Mutations in a nanobody designed against an antibiotic biosynthesis monooxygenase

The target is an antibiotic biosynthesis monooxygenase from the Bacteroidota/Chlorobiota group.

Target sequence: MGSPLVRIVRLTLRPDAVDAFREIFEKAAPVIRSSPGCISLELWADARFPNIVTTHSRWENAEALEHYRSSPFFRQTWARTKTLFAAPPFAASHVVAG

Starting nanobody, numbered sequentially along the chain: QVQLVESGGGLVQAEGSLRLSCLVSGDTELAIFMGWYRQAPGKQREFVARIFWDGSTKYADSVRGRFTISKDNSKKTLYLQMGSLQPEDTAVYYCRLEGEGDYWGQGTQVTVSS

Predicted complex (target, then binder):
Amino acid sequence: MGSPLVRIVRLTLRPDAVDAFREIFEKAAPVIRSSPGCISLELWADARFPNIVTTHSRWENAEALEHYRSSPFFRQTWARTKTLFAAPPFAASHVVAG
Amino acid sequence: QVQLVESGGGLVQAEGSLRLSCLVSGDTELAIFMGWYRQAPGKQREFVARIFWDGSTKYADSVRGRFTISKDNSKKTLYLQMGSLQPEDTAVYYCRLEGEGDYWGQGTQVTVSS
């Protein structure tokens, strides 16, 4: 299936860990954007609570996203990111419906 | 548990040099960065330098070109080499490690006389 896939990941970070997360994202973003099939990647901060962040990424298809998520790079990056959580993350994949 | 112990502070004349050390104990396998921060009397604690898990570094503009952060993984020690010291560098310097927790050392006093 060639339809673009939209991946949303929402993180609730410890309030004192926002700068640490921004450093991880700054280093990871170029690598993620270079992954085969990655169309785009953005980081959103909640308008009221800066420790609540969302990554919005678009992928050519689900296979491209799964290839990235299976990589050693993803595994190490996620392991570091998890050290900053104050609550379990929320993640979901979407297709554009309208 | 991670513990951080700074050493190497002291009194030094302007334009002098000093090397701070931070000995790390405990598991640091997933550390995101280690760094140096400082707090001068009556001021808020400010960032000085960071070194990340991939070896890259970041410096505050006020110390760029004069200070060098490095680490020795075999000795579990973080260093801050401070050169061209000025009186405005006078502060308590703190070692920090961010990873599975946010850990700070006790601080070491650096005093730069004119």

All structures and effects on binding described here are computed predictions, not measurements.

1. The first variant has tryptophan in place of Ala31 in CDR1 and asparagine in place of Lys58 in CDR2, and it greatly underperforms the starting design in silico. Ala31 only grazes the target's Arg80, whereas Lys58 forms salt bridges with the target's Glu23 and Glu26. The variant has no reliable pose. Either the added bulk or the lost positive charge could be responsible.

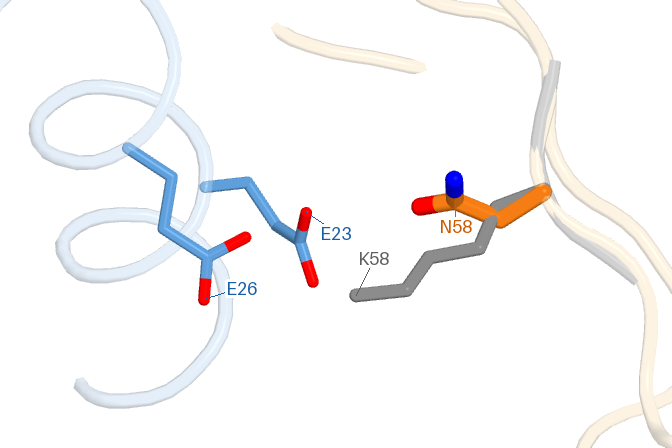
Asparagine in place of Lys58 near target Glu23 and Glu26, with the variant superimposed on the earlier pose (old side chain gray, new one orange, target residues blue). Throughout, dashed lines are the polar contacts of just the one model drawn; the text counts only contacts that most of the models share.

2. With lysine in place of Phe52 in CDR2, predicted affinity is far lower. The phenyl ring rests against the target's Glu23 and Lys27, and without it the model finds no convincing placement. Although lysine could pair with Glu23, it would also lie near Lys27, and this position may need a nonpolar side chain.

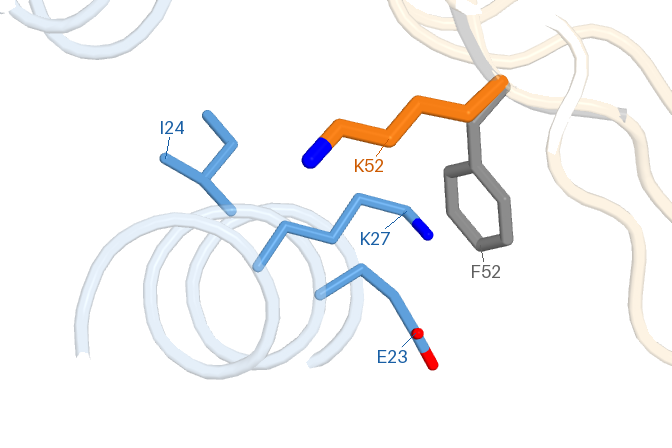
Lysine in place of Phe52 near target Glu23, Ile24 and Lys27, superimposed on the earlier pose.

3. Proline in place of Ser56 in CDR2, together with serine in place of Glu98 in CDR3, makes the nanobody much less likely to bind, by the model. Ser56 hydrogen-bonds to the target's Lys27, while Glu98 forms a salt bridge with target Arg14 and lies against Ala20 and Leu84. Proline has no hydroxyl, and serine is short and uncharged. The pose becomes uncertain, and the two effects cannot be separated.

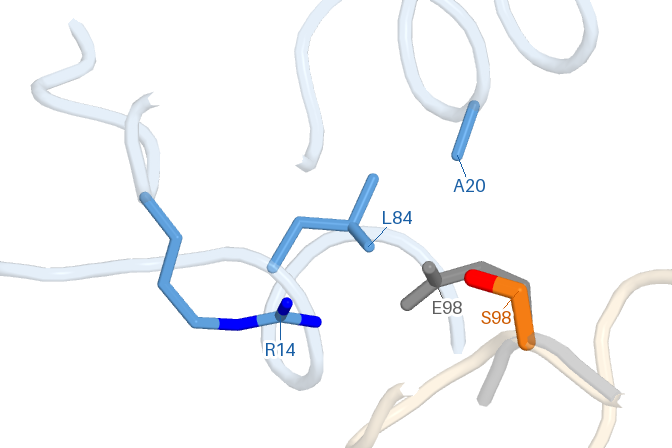
Serine in place of Glu98 near target Arg14, Ala20 and Leu84, superimposed on the earlier pose.

4. Isoleucine in place of Glu98, on its own, sharply decreases predicted affinity. No dependable pose emerges. Isoleucine could in principle pack against the target's Ala20 and Leu84 but cannot pair with Arg14, which suggests that the carboxylate matters more here than added hydrophobicity.

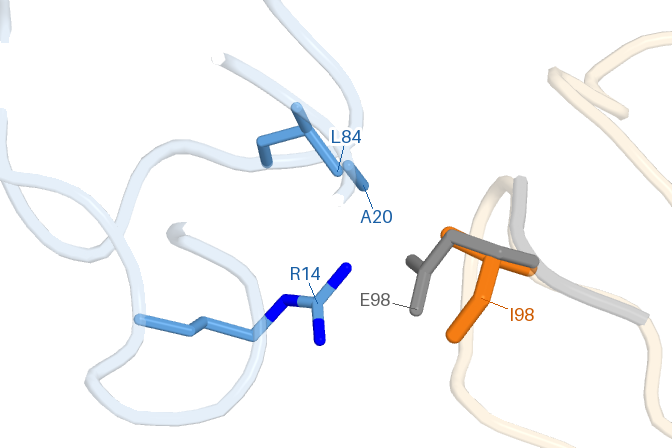
Isoleucine in place of Glu98 near target Arg14, Ala20 and Leu84, superimposed on the earlier pose.

5. This variant carries valine in place of both Ile32 in CDR1 and Gly99 in CDR3, and the modelled interface deteriorates severely. Ile32 sits against the target's Ile24 and Arg80, and the backbone of Gly99 hydrogen-bonds to target Thr83. Valine shortens the first side chain and restricts the backbone at the second. Either change might explain why the model cannot settle on a pose.

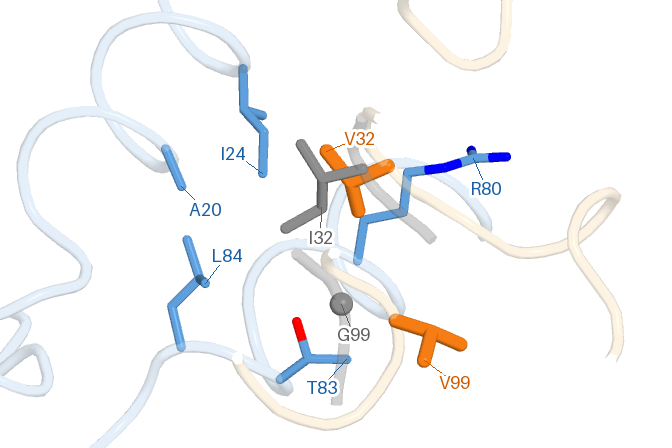
Valine in place of Ile32 and Gly99 near target Ala20, Ile24, Arg80, Thr83 and Leu84, superimposed on the earlier pose.

6. With asparagine in place of Asp102 in CDR3, the nanobody underperforms in silico by a wide margin. Asp102 lies close to the target's Asp16, so neutralizing it should relieve a repulsion. The variant nevertheless has no reliable pose, a result the contacts do not explain.

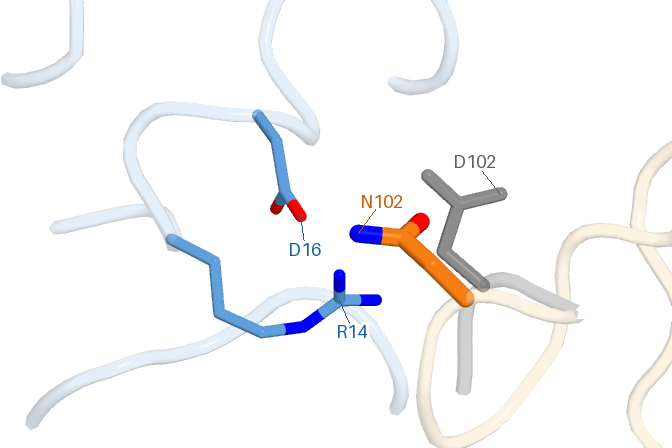
Asparagine in place of Asp102 near target Arg14 and Asp16, superimposed on the earlier pose.

7. Phenylalanine in place of Leu30 in CDR1 gives a much lower predicted affinity. Leu30 nestles against Ala79 and Thr83 on a target helix. The variant cannot be placed with confidence, perhaps because a larger, rigid ring fits that surface poorly.

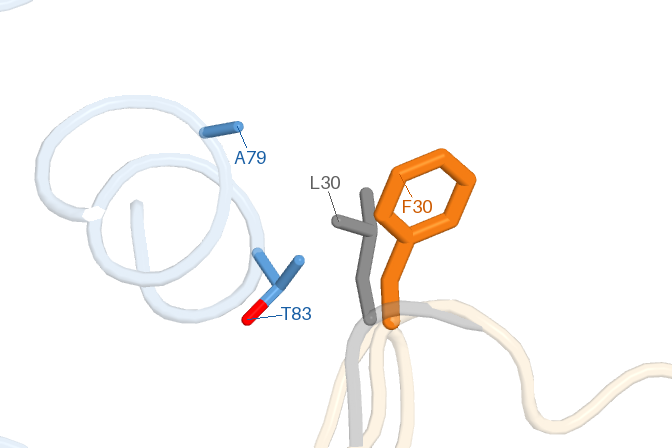
Phenylalanine in place of Leu30 near target Ala79 and Thr83, superimposed on the earlier pose.

8. Histidine in place of Ser56 and isoleucine in place of Lys58 leave the nanobody far less likely to bind, by the model. The mutations remove the hydroxyl that bonds to the target's Lys27 and the charge that pairs with its Glu23 and Glu26. No credible pose remains, and neither mutation can be singled out. The starting design is still the best design so far.

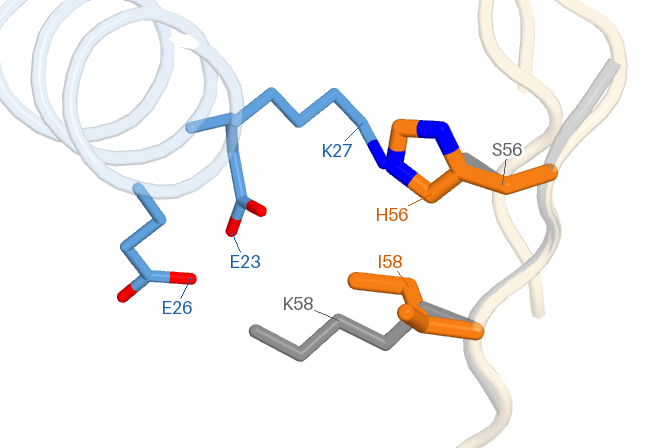
Histidine in place of Ser56 and isoleucine in place of Lys58 near target Glu23, Glu26 and Lys27, superimposed on the earlier pose.

9. Lysine in place of Glu100 and asparagine in place of Asp102, both in CDR3, greatly increase predicted affinity. Lys100 rests on the target's Thr83, as the glutamate does, and Asn102 now packs against target Asp16 without a clash of charges. The nanobody's Arg96 gains a hydrogen bond to the Asp16 backbone, and its Leu30 gains contact with target Arg80. A less negative CDR3 plausibly suits the acidic patch around Asp16 and Asp19. Because Asn102 alone does poorly in variant 6, the gain appears to require Lys100, though Lys100 is not tested alone. This becomes the best design so far, and both mutations are carried forward.

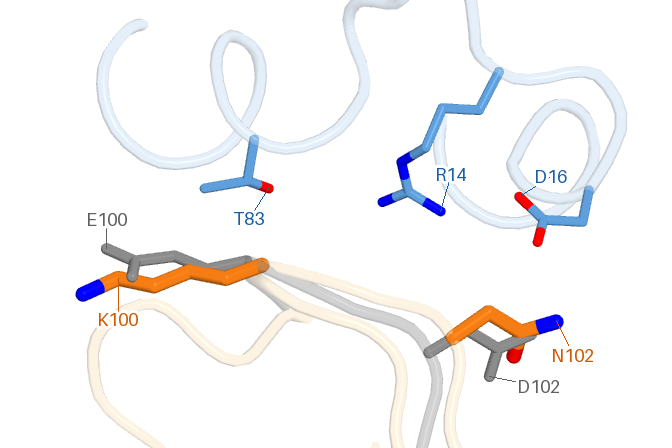
Lysine in place of Glu100 and asparagine in place of Asp102, with target Arg14, Asp16 and Thr83.

10. With arginine in place of Glu98, predicted affinity is lower than for the best design so far. Arginine escapes the glutamate's repulsion from target Asp16, hydrogen-bonds to that residue's backbone and packs against Ala17 and Ala20. However, the salt bridge with target Arg14 gives way to a meeting of like charges, and the contact with Leu84 is lost. Elsewhere, CDR1 gains backbone hydrogen bonds to target Arg80, while the nanobody's Arg50 loses its salt bridge with Asp19. The new contacts apparently do not make up for the lost ion pairs.

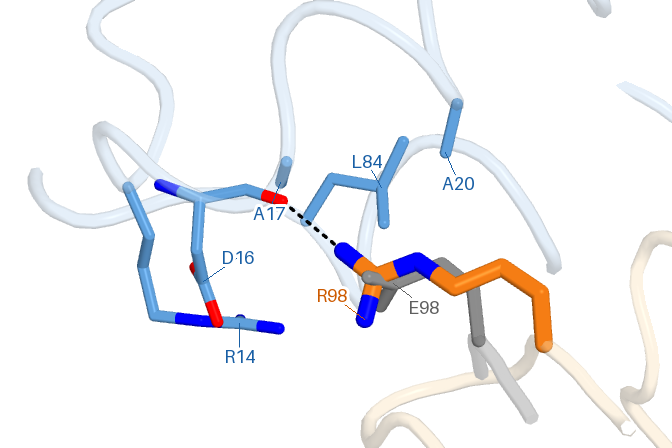
Arginine in place of Glu98, with target Arg14, Asp16, Ala17, Ala20 and Leu84.

11. The modelled interface deteriorates markedly with isoleucine in place of Gly99. In the best design so far, the glycine backbone hydrogen-bonds to the target's Arg14 and Thr83, whereas isoleucine keeps no consistent contact. CDR1 also loosens, as Leu30 leaves target Ala79 and Arg80, and Ile32 leaves Leu84. A branched side chain probably prevents this close backbone approach, which would also fit variant 5.

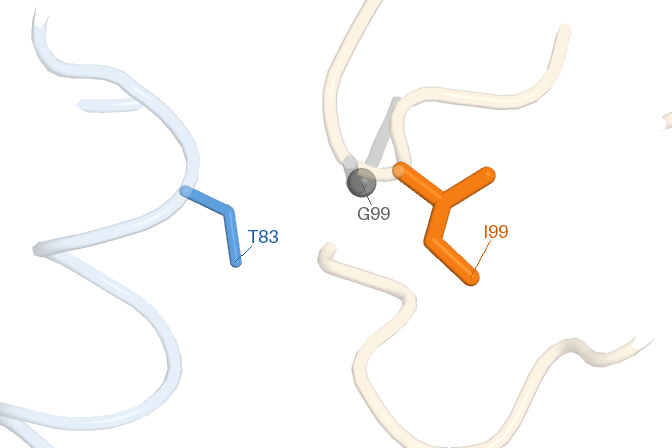
Isoleucine in place of Gly99, with target Thr83.

12. A variant with leucine in place of Arg50 in CDR2 and threonine in place of Glu98 strongly underperforms in silico. The salt bridges from Arg50 to the target's Asp19 and Glu23, and from Glu98 to its Arg14, all disappear. The nanobody adopts a different pose, with Leu50 against target Pro36 and Thr98 only brushing Val31 and Ser34. These ion pairs may together hold the original orientation.

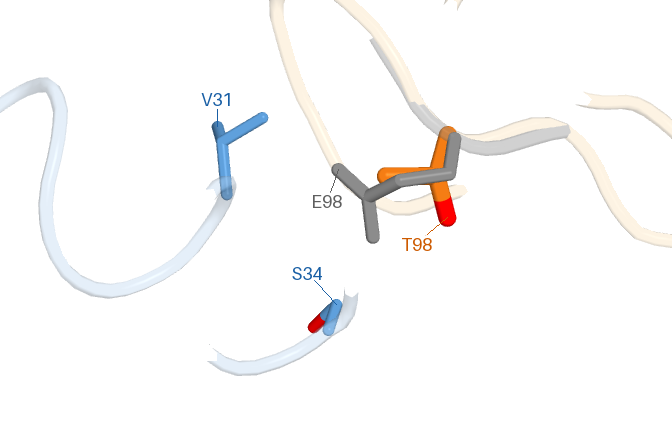
Threonine in place of Glu98 near target Val31 and Ser34, with the earlier nanobody superimposed on the new pose.

13. Phenylalanine in place of Leu30, now made in the best design so far, greatly decreases predicted affinity. Leucine touches the target's Ala79, Arg80 and Thr83, but the ring retains only Ala79. Together with variant 7, this suggests that leucine's shape follows the helix surface better.

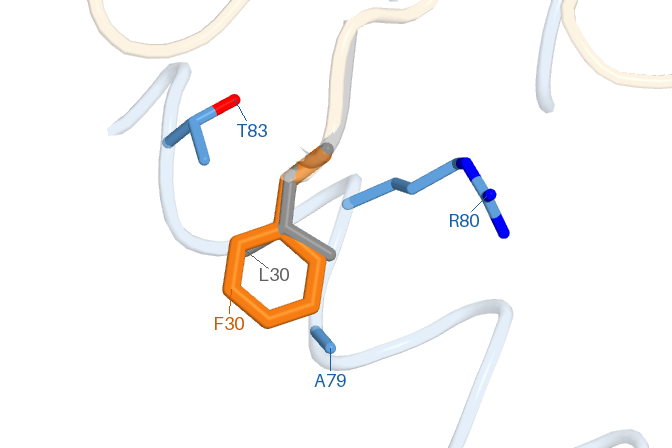
Phenylalanine in place of Leu30, with target Ala79, Arg80 and Thr83.

14. With leucine in place of Phe52, the modelled interface improves. Leucine stays against the target's Glu23 but gives up the contact with Lys27. The nanobody's Phe33 gains packing against target Asp19 and Glu23, and its Glu98 against Ala17, although Ile32 loses Leu84. A smaller side chain that is still nonpolar, unlike the lysine of variant 2, may let its neighbours settle onto the helix. Leu52 is carried forward in the new best design so far.

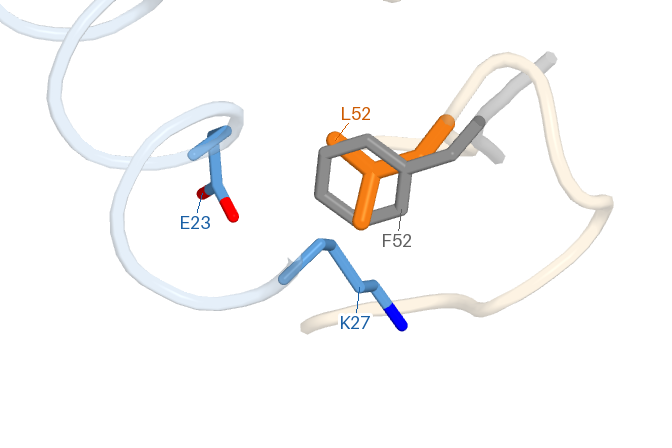
Leucine in place of Phe52, with target Glu23 and Lys27.

15. Glutamine in place of Trp53 in CDR2 makes the nanobody much less likely to bind, by the model. The indole spans the target's Glu23, Ile24, Lys27 and Arg80, while glutamine only skims Arg80. The nanobody's Ile32 regains target Leu84, but Gly99 loses its hydrogen bond to Arg14. A broad aromatic face seems necessary to cover Ile24 and the aliphatic stems of the charged residues around it.

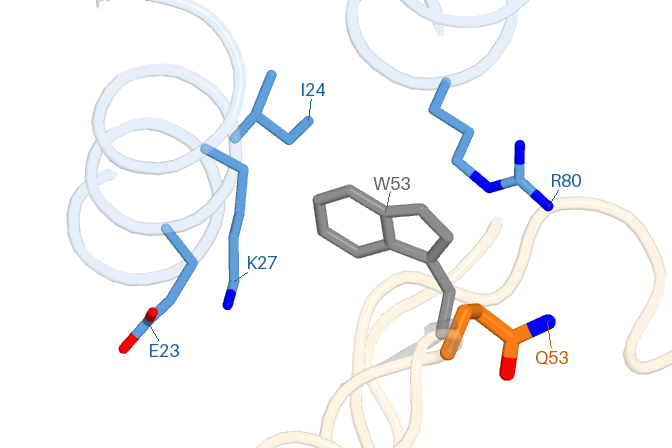
Glutamine in place of Trp53, with target Glu23, Ile24, Lys27 and Arg80.

16. Predicted affinity is far lower with glutamate in place of Lys58. The mutation would set a negative charge beside the lysine's salt-bridge partners, target Glu23 and Glu26, and no trustworthy pose results. This single change points to a need for positive charge here, consistent with variants 1 and 8.

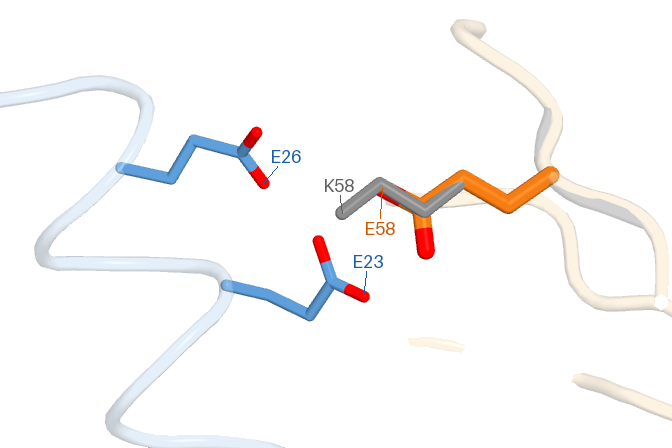
Glutamate in place of Lys58 near target Glu23 and Glu26, superimposed on the earlier pose.

17. With leucine in place of Ile32 and serine in place of Lys100, predicted affinity decreases steeply. Ile32 fits against the target's Ala20, Ile24 and Arg80, and Lys100 lies on its Thr83. The variant's pose is unresolved. The altered branching at position 32, the lost length and charge at position 100, or both may be the cause.

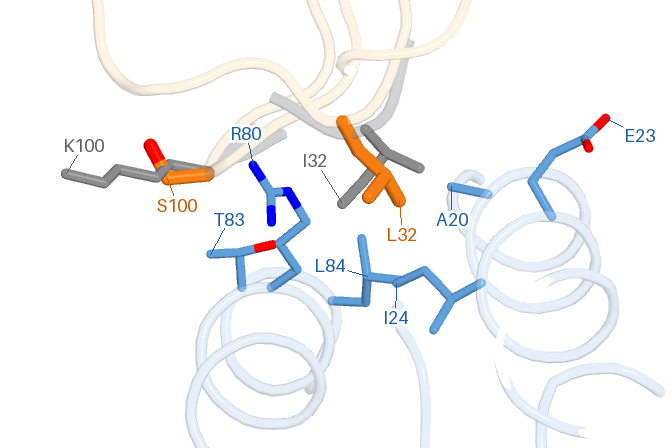
Leucine in place of Ile32 and serine in place of Lys100 near target Ala20, Glu23, Ile24, Arg80, Thr83 and Leu84, superimposed on the earlier pose.

18. Tyrosine in place of Arg50, combined with asparagine in place of Leu52, yields a variant that heavily underperforms in silico. Both original residues pack against the target's Glu23, and Arg50 also forms salt bridges with it and with Asp19. The model finds no firm pose. Lost charge at position 50 and added polarity at position 52 are both plausible causes.

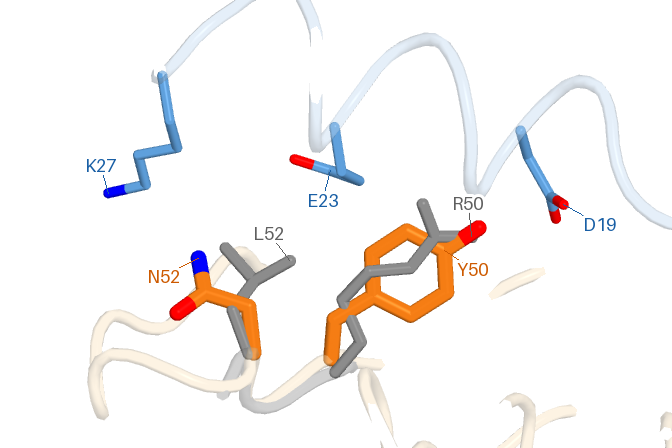
Tyrosine in place of Arg50 and asparagine in place of Leu52 near target Asp19, Glu23 and Lys27, superimposed on the earlier pose.

The best design overall is variant 14, which differs from the start by Leu52, Lys100 and Asn102. Its interface is modelled with confidence, and its predicted affinity is far higher than that of the starting design.

Final nanobody: QVQLVESGGGLVQAEGSLRLSCLVSGDTELAIFMGWYRQAPGKQREFVARILWDGSTKYADSVRGRFTISKDNSKKTLYLQMGSLQPEDTAVYYCRLEGKGNYWGQGTQVTVSS

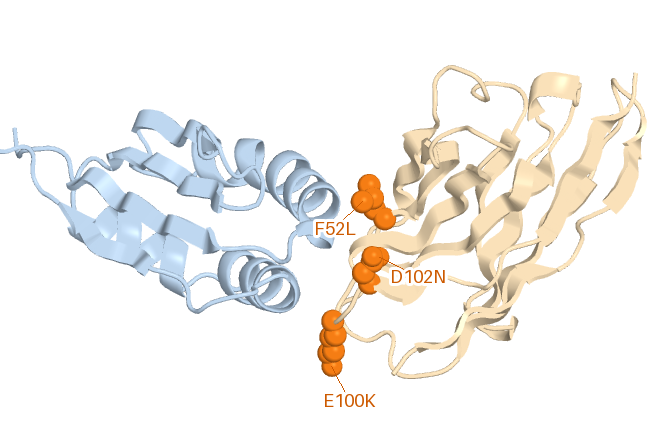
The final complex, with the target pale blue, the nanobody pale orange and the side chains that differ from the start as orange spheres.

Against this largely helical site, the predictions favor matched charges around closely fitted nonpolar side chains. The nanobody's Arg50, Lys58 and Arg96 supply positive charge to the target's Asp19, Glu23 and Glu26. Its Glu98 pairs with target Arg14, and Asp54 and Ser56 engage target Lys27. Packing comes from Leu30, Ile32, Phe33 and the large ring of Trp53, which together cover target Ala20, Ile24, Ala79, Arg80 and Thr83, with a compact leucine preferred at position 52. In CDR3, the model favors glycine at position 99, whose backbone reaches the target, and lysine at 100 combined with neutral asparagine at 102.

The predictions disfavor removing or reversing the paired charges, most clearly at nanobody positions 58 and 98. They also argue against phenylalanine at 30, lysine at 52, a smaller polar residue at 53, a branched side chain at 99, and asparagine at 102 while position 100 remains glutamate.